The target is a set of three ankyrin repeats from Microbulbifer.

Target sequence: MNRDRDLIEAFENLDLAAMRSAIEMGADINCPHPDGGSILSVAVDSAIDSCIQSGGGPGDEELEFVELLLNSGADIFLKFGDSSSAIECAKAYKSVKNIVVYLESFHS

Starting minibinder: SDFSERLIREIEKILRRAIRFNKKLAKEAGKEIKKAKSEEDKKEIIEKYIELMEKAAERYEAEIEEEYEEAAKEE

Folding the sequences together gives this model.
Amino acid sequence: MNRDRDLIEAFENLDLAAMRSAIEMGADINCPHPDGGSILSVAVDSAIDSCIQSGGGPGDEELEFVELLLNSGADIFLKFGDSSSAIECAKAYKSVKNIVVYLESFHS
Amino acid sequence: SDFSERLIREIEKILRRAIRFNKKLAKEAGKEIKKAKSEEDKKEIIEKYIELMEKAAERYEAEIEEEYEEAAKEE
Repeated sequence: MNRDRDLIEAFENLDLAAMRSAIEMGADINCPHPDGGSILSVAVDSAIDSCIQSGGGPGDEELEFVELLLNSGADIFLKFGDSSSAIECAKAYKSVKNIVVYLESFHS
Repeated sequence: SDFSERLIREIEKILRRAIRFNKKLAKEAGKEIKKAKSEEDKKEIIEKYIELMEKAAERYEAEIEEEYEEAAKEE
């Protein structure tokens, strides 16, 4: 079984339990996402987009995905090629301040 | 060729984000419908979420069109 693919599929299906299972089975938390960035960077970008499209509700559920990735060792600075890192994505969209503060608390 | 590959990758990113957003809206609609006390309330909830999905689709389509326009400038 490809654990990294299982992790990405679970994220794309918004299935937190399946994500936890893939991580427990050894998925690389820092593997690249098909979008070209880290899984964490895609999760941050998606959380920001969801807030914008929904009219400003912070993504409580989206923050759960970000929190799971961070607690599992996701690197907020990781970049692949010319992609943006998670912290760069968060800083570009300052209106979603909770994500920036949360990512920076893991850096401290 | 790397122009076409870059354009395809950017469109795929937008489509994946759109799919995730629609999955989120579907989950939220289901929660509200379960709490609804009348068929009229359920209908209003459904109409609200359809409108939200349509507005988001318009924004995602605009993003895709912008990617085509930017790619065309590079040719």

None of these binders has been made or tested, so all structures and binding effects are predictions.

Binder Lys31, on the first helix, forms a salt bridge with target Glu61. Does Lys31Asn sacrifice predicted binding strength?

Result: No, strength is about preserved. Asn31 makes no steady contact, so this bridge seems to contribute little. The starting design remains the parent sequence, the best so far, on which each variant is built.

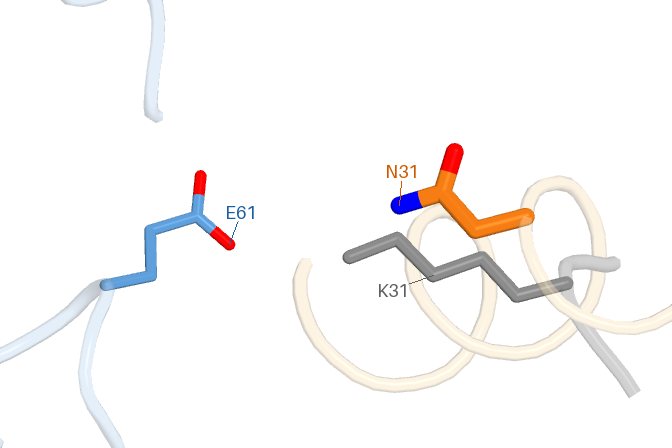
Lys31Asn near target Glu61, with the old side chain in gray, the new one in orange and target residues in blue. Throughout, dashed lines are the polar contacts of just the one model drawn; the text follows the consensus of the predictions, so the two can differ.

Binder Arg16 forms a salt bridge with Asp35 in a target loop. Would Arg16Ile make predicted binding worse or better?

Result: Worse. Ile16 only grazes Asp35, and binder Lys13 loses its hold there too. Binder Arg20 picks up a bridge to Asp35, but apparently cannot compensate.

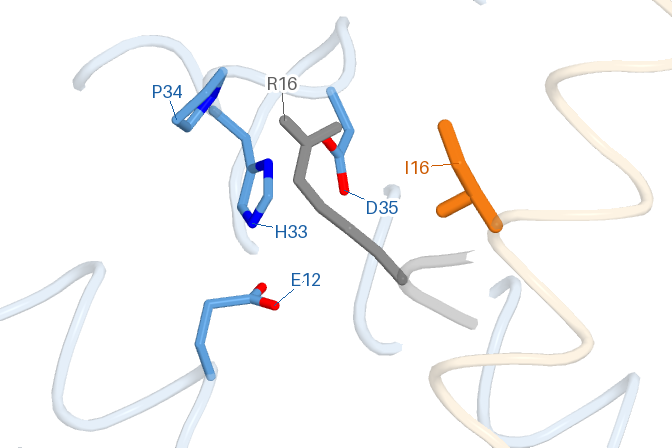
Arg16Ile with target Glu12, His33, Pro34 and Asp35.

Binder Lys23 hydrogen-bonds to target Asn13 and the Glu12 backbone, and rests against Leu14. Claim: Lys23Asn is a better predicted binder than the parent sequence. Agree or disagree?

Result: Disagree; it is predicted to bind worse. Asn23 keeps the backbone bond and the Leu14 contact but misses Asn13. A short polar side chain may cover this patch poorly.

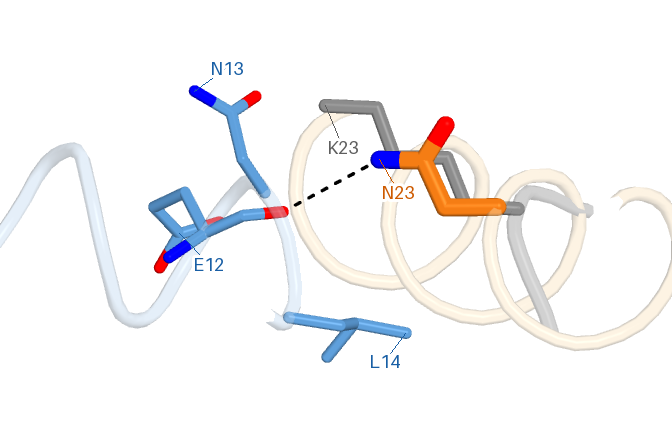
Lys23Asn with target Glu12, Asn13 and Leu14.

Binder Arg20 lies against target Phe11, Glu12 and Leu14, with a salt bridge to Glu12 and a hydrogen bond to Ser46. What verdict would you give Arg20His?

Result: Unfavourable; predicted binding falls sharply, and no reliable bound arrangement emerges. Histidine probably lacks the reach and steady positive charge to serve all these partners.

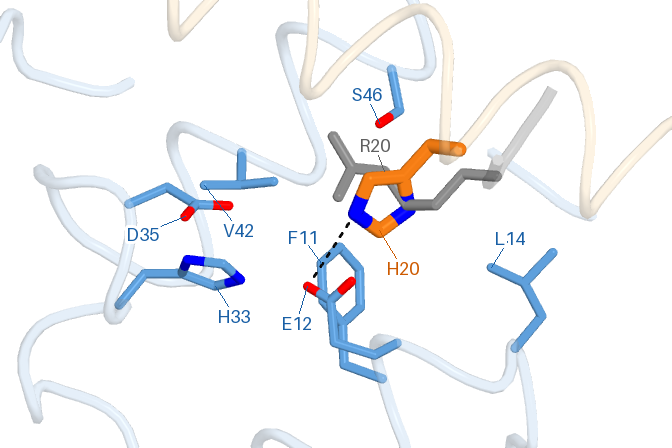
Arg20His with target Phe11, Glu12, Leu14 and Ser46.

Binder Ile19, on the first helix, has no steady target contact. Does Ile19Arg sacrifice predicted binding strength?

Result: No, strength improves, and Arg19 joins the parent sequence. It takes over Lys23's hydrogen bonds to target Asn13 and the Glu12 backbone. Lys23 now rests against Asn13, and Arg20 adds a bridge to target Asp35. The long, multi-donor side chain seems well suited to this polar spot.

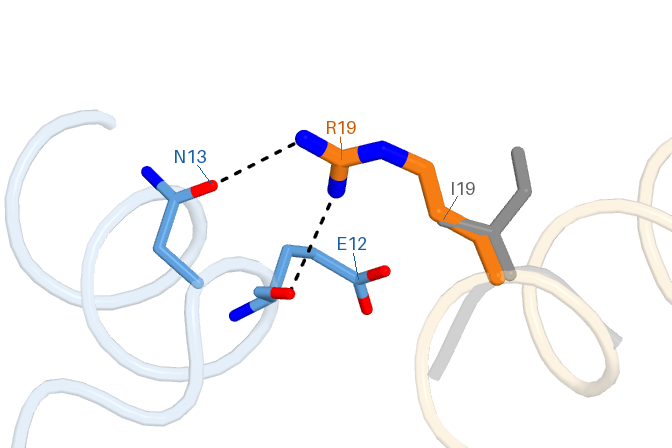
Ile19Arg with target Glu12 and Asn13.

Binder Arg59, on the second helix, lies against target Gln53 and hydrogen-bonds to its side chain and backbone. Would Arg59Leu make modelled binding worse or better?

Result: Much worse. Leu59 still touches Gln53 but cannot hydrogen-bond to it. Binder Arg17 and Arg20 also lose bridges to target Asp45 and Asp35, respectively, so the damage may involve a wider shift in fit.

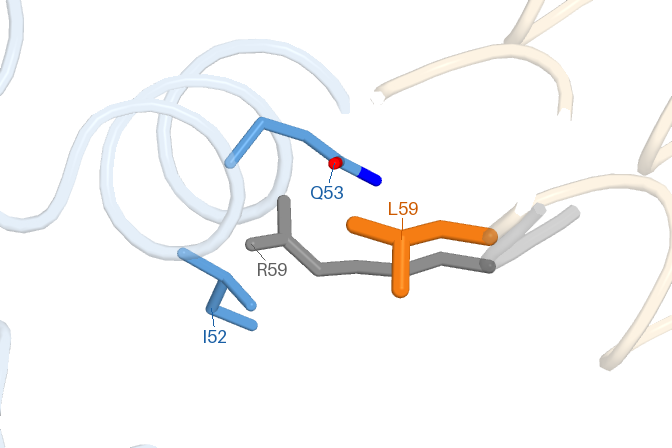
Arg59Leu with target Ile52 and Gln53.

Binder Arg16 bridges to target Asp35, Arg20 to Glu12 and Asp35, while Lys23 touches target Asn13 and Leu14, and Tyr60 contacts target Asp49 and Gln53. Claim: Arg16Trp + Arg20His + Lys23His + Tyr60Thr improves on the parent sequence. Agree or disagree?

Result: Disagree; predicted binding is far worse, with no convincing placement on the target. Arg20His was very damaging alone and could be enough to explain this.

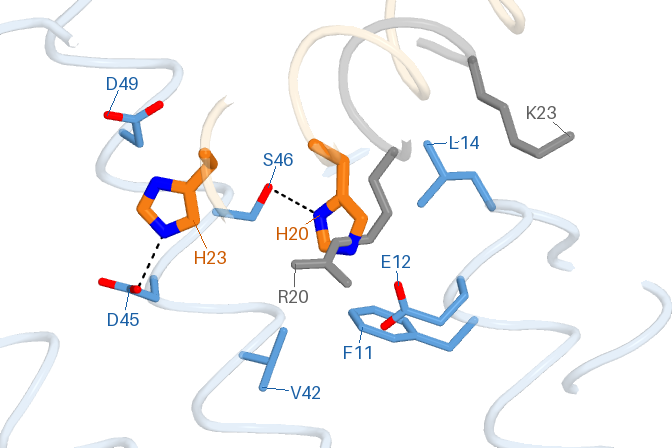
Arg20His and Lys23His with target Phe11, Glu12, Leu14 and Ser46.

Binder Lys13 touches target Asp35, Arg19 bonds to target Glu12 and Asn13, and Glu63 sits near the like-charged target Asp49. What verdict would you give Lys13Leu + Arg19Met + Glu63Asp?

Result: Unfavourable; computed binding drops steeply and the binder's position becomes uncertain. Removing two positive charges opposite an acidic surface is a plausible cause, though the substitutions cannot be separated.

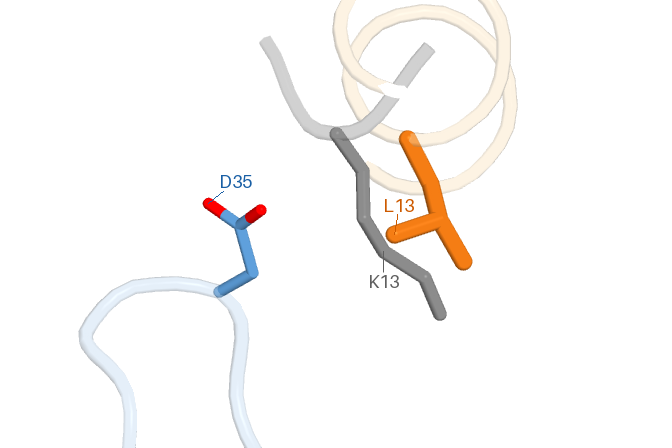
Lys13Leu with target Asp35.

Binder Arg17 bridges to target Asp45 and Asp49, Arg20 spans the patch around target Glu12, and Ala56 brushes target Gln53. Does Arg17Gln + Arg20Ser + Ala56Asp sacrifice predicted strength?

Result: Yes, a great deal, and no dependable complex emerges. Serine is probably too small to replace Arg20, and the combined shift toward negative charge may also hurt.

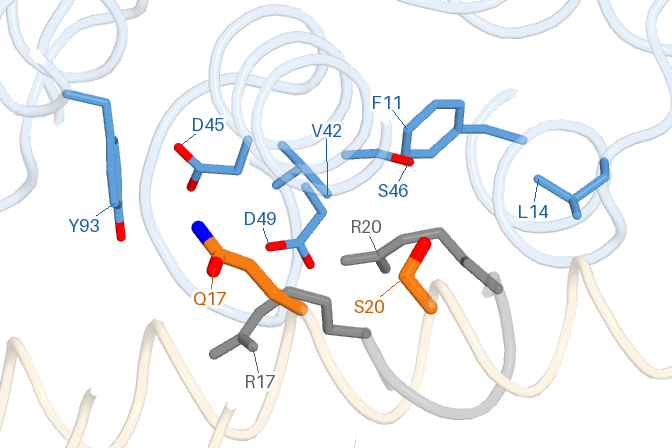
Arg20Ser and Arg17Gln with target Phe11, Leu14, Asp45, Ser46 and Asp49.

Binder Lys13 touches target Asp35, Arg20 bridges to target Glu12 and Asp35, and Lys23 lies against target Asn13 and Leu14. Would Lys13Arg + Arg20Asn + Lys23Arg make predicted binding worse or better?

Result: Far worse, without a trustworthy binding mode. Both lysine substitutions conserve charge, which makes losing Arg20 the leading suspect, though it is not isolated here.

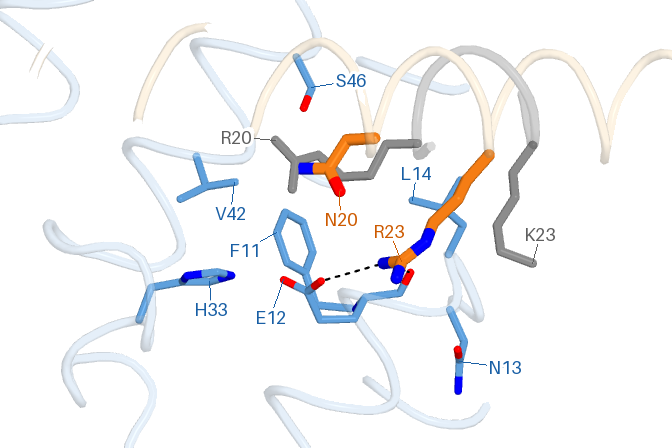
Arg20Asn and Lys23Arg with target Phe11, Glu12, Asn13, Leu14 and Ser46.

Binder Lys23 rests on target Asn13 and Leu14 without hydrogen-bonding to them. Claim: Lys23Ile binds better than the parent sequence. Agree or disagree?

Result: Agree, it is predicted to bind better, and Ile23 is carried forward. Its partners are unchanged. With Arg19 supplying the hydrogen bonds, a nonpolar side chain probably suits Leu14 better, offering a greasy surface that the earlier asparagine lacked.

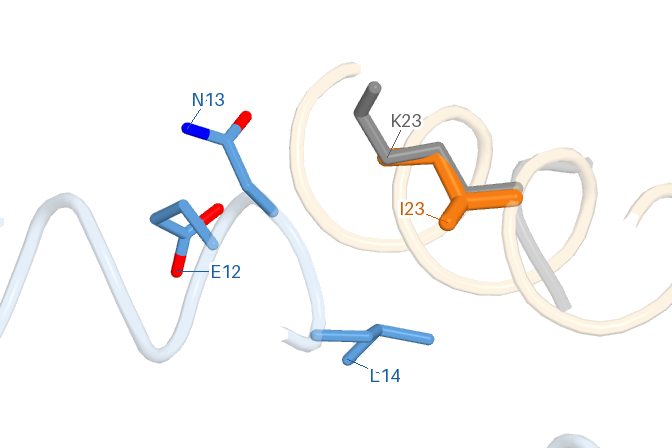
Lys23Ile with target Glu12, Asn13 and Leu14.

Binder Arg9 and Glu28 on the first helix, and Met53 on the second, make no steady target contacts. What verdict would you give Arg9Phe + Glu28Lys + Met53His?

Result: Favourable; predicted binding goes up, and all three are kept. Phe9 settles against target Asp35, while Lys28 and His53 make no lasting contact. Binder Arg16 now touches target Pro34, and Lys31 replaces Lys27 in bridging to target Glu61. Added loop coverage or a more favourable charge could be responsible.

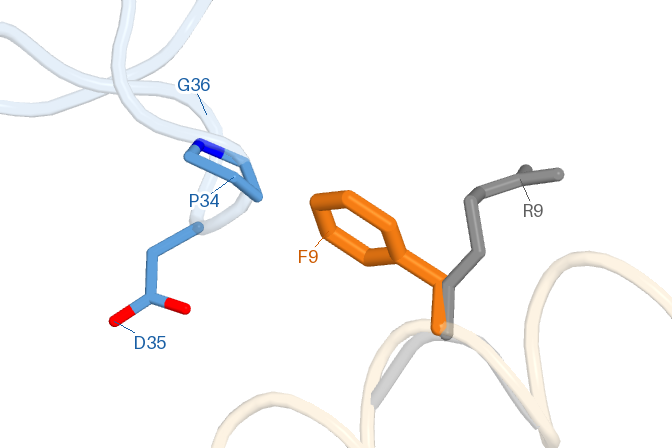
Arg9Phe with target Pro34, Asp35 and Gly36.

Binder Arg17 bridges to target Asp45 and Asp49, Lys24 touches target Leu14 and Glu62 and bonds to Ser50, and Arg59 bonds to target Gln53. Does Arg17Leu + Lys24Met + Arg59Asp sacrifice predicted strength?

Result: No, strength is roughly preserved, and the parent sequence stays. Leu17 lies against target Ser46 and Asp49, Met24 spreads across Leu14, Ser46, Ser50, Glu61 and Glu62, and Asp59 hardly reaches Gln53. Broader packing and new bridges from binder Lys27 and Lys31 may offset the lost polar contacts.

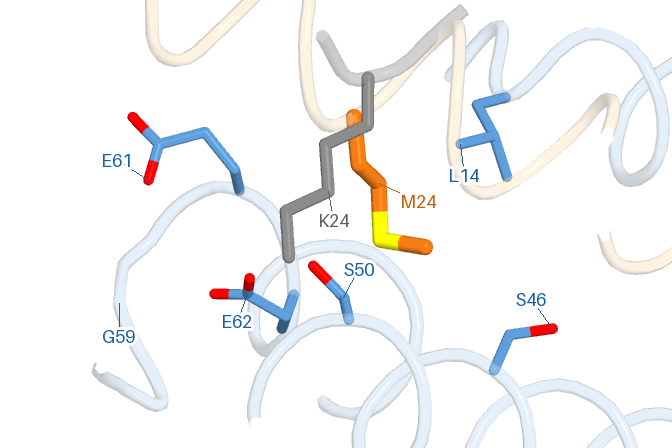
Lys24Met with target Leu14, Ser46, Ser50, Glu61 and Glu62.

Binder Arg19 bonds to target Glu12 and Asn13, Arg20 to target Glu12, Asp35 and Ser46, and Lys31 bridges to target Glu61. Would Arg19Gln + Arg20Lys + Lys31Arg make predicted binding worse or better?

Result: Much worse. Arg31 keeps its bridge, but Gln19 loses steady contact. Lys20 preserves the packing and the Glu12 bridge while letting go of Asp35 and Ser46. Charge alone seems insufficient here, although positions 19 and 20 may share the blame.

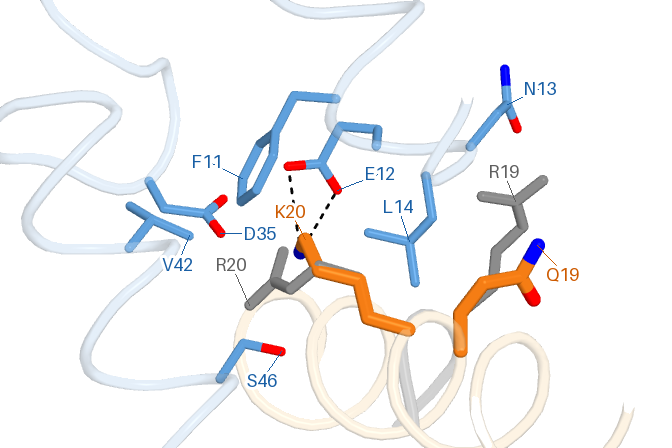
Arg20Lys and Arg19Gln with target Glu12, Asn13, Asp35 and Ser46.

Binder Arg17 bridges to target Asp45 and Asp49, and Lys24 contacts target Leu14, Ser50 and Glu62. Binder Lys27 bonds to the target's Leu14 backbone, and Leu52 skims target Gln53 and Ser54. Claim: Arg17Leu + Lys24Met + Lys27Arg + Leu52Ile outperforms the parent sequence. Agree or disagree?

Result: Agree, modelled binding is better, and all four are adopted. Leu17 and Met24 pack as they did alongside Asp59. Arg27 keeps the backbone bond and also leans on Leu14, Ile52 meets Ser54, and binder Lys28 gains a bridge to target Glu61. Retaining Arg59 may let the extra packing pay off, but the substitutions at 27 and 52 could also matter.

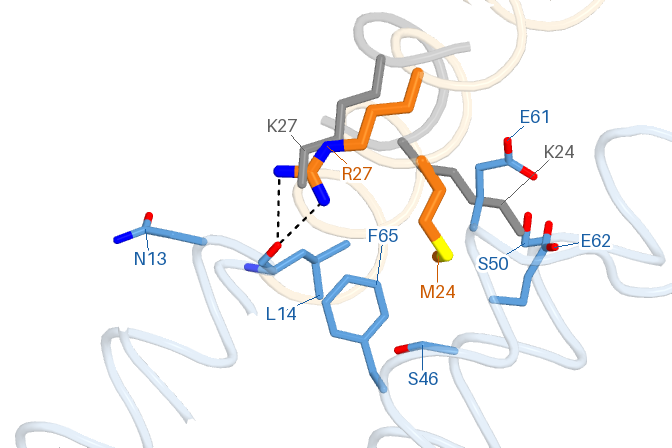
Lys24Met and Lys27Arg with target Leu14, Ser46, Ser50, Glu61 and Glu62.

Binder Lys13 rests against target Asp35. What verdict would you give Lys13Met?

Result: Unfavourable; predicted binding plunges, leaving no reliable bound structure. That modest contact does not explain so large a loss. Positive charge near Asp35 may matter even without a salt bridge.

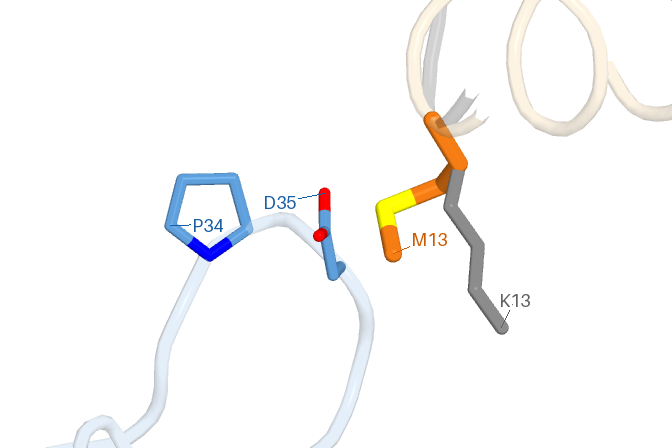
Lys13Met laid onto the parent's pose, with target Pro34 and Asp35.

Binder Lys13 touches target Asp35, Arg20 links target Glu12, Asp35 and Ser46, and Phe21 lies on target Ser50 and Gln53. Does Lys13Asn + Arg20Tyr + Phe21Leu sacrifice predicted strength?

Result: Yes, heavily, and the binder finds no clear placement. Positions 13 and 20 have each proved sensitive alone, so this says little about Phe21.

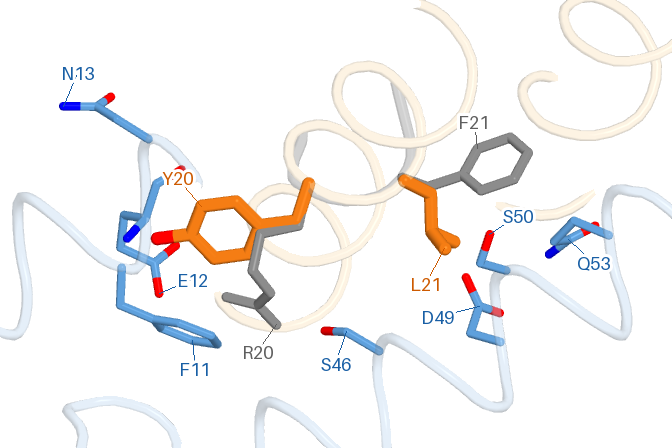
Arg20Tyr and Phe21Leu laid onto the parent's pose, with target Phe11, Glu12, Ser46, Ser50 and Gln53.

The best design carries Arg9Phe + Arg17Leu + Ile19Arg + Lys23Ile + Lys24Met + Lys27Arg + Glu28Lys + Leu52Ile + Met53His. It is predicted to bind far better than the start, with a confidently modelled interface.

Final sequence: SDFSERLIFEIEKILRLARRFNIMLARKAGKEIKKAKSEEDKKEIIEKYIEIHEKAAERYEAEIEEEYEEAAKEE

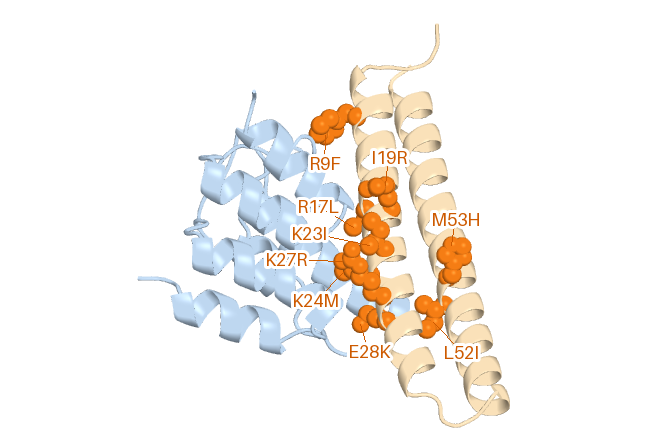
The final complex, with the target in pale blue, the binder in pale orange and side chains that differ from the start as orange spheres.

Against this acidic target, the predictions favor well-placed positive side chains along the binder's first helix. Arg20 is central, packing on target Phe11 and Leu14 while bonding to Glu12, Asp35 and Ser46, and every variant that replaced it fared far worse. Binder Lys13 and Arg16 are preferred beside target Asp35, and Arg19 supplies hydrogen bonds to target Glu12 and Asn13.

Nonpolar side chains suit the neighbouring surface. With Arg19 present, isoleucine is favored at binder position 23, over target Leu14. Leu17, Met24 and Phe9 add packing, although they were only tried in combinations. On the second helix, the predictions favor keeping Arg59 against target Gln53. Binder Phe21 and Tyr60 also sit in the interface, but were never changed alone.

The predictions argue against nonpolar replacements at binder positions 13, 16 and 59, asparagine at 23, and the loss of Arg20. Not every salt bridge needs saving: Lys31's was dispensable at the start, and Arg17's are absent from the best design.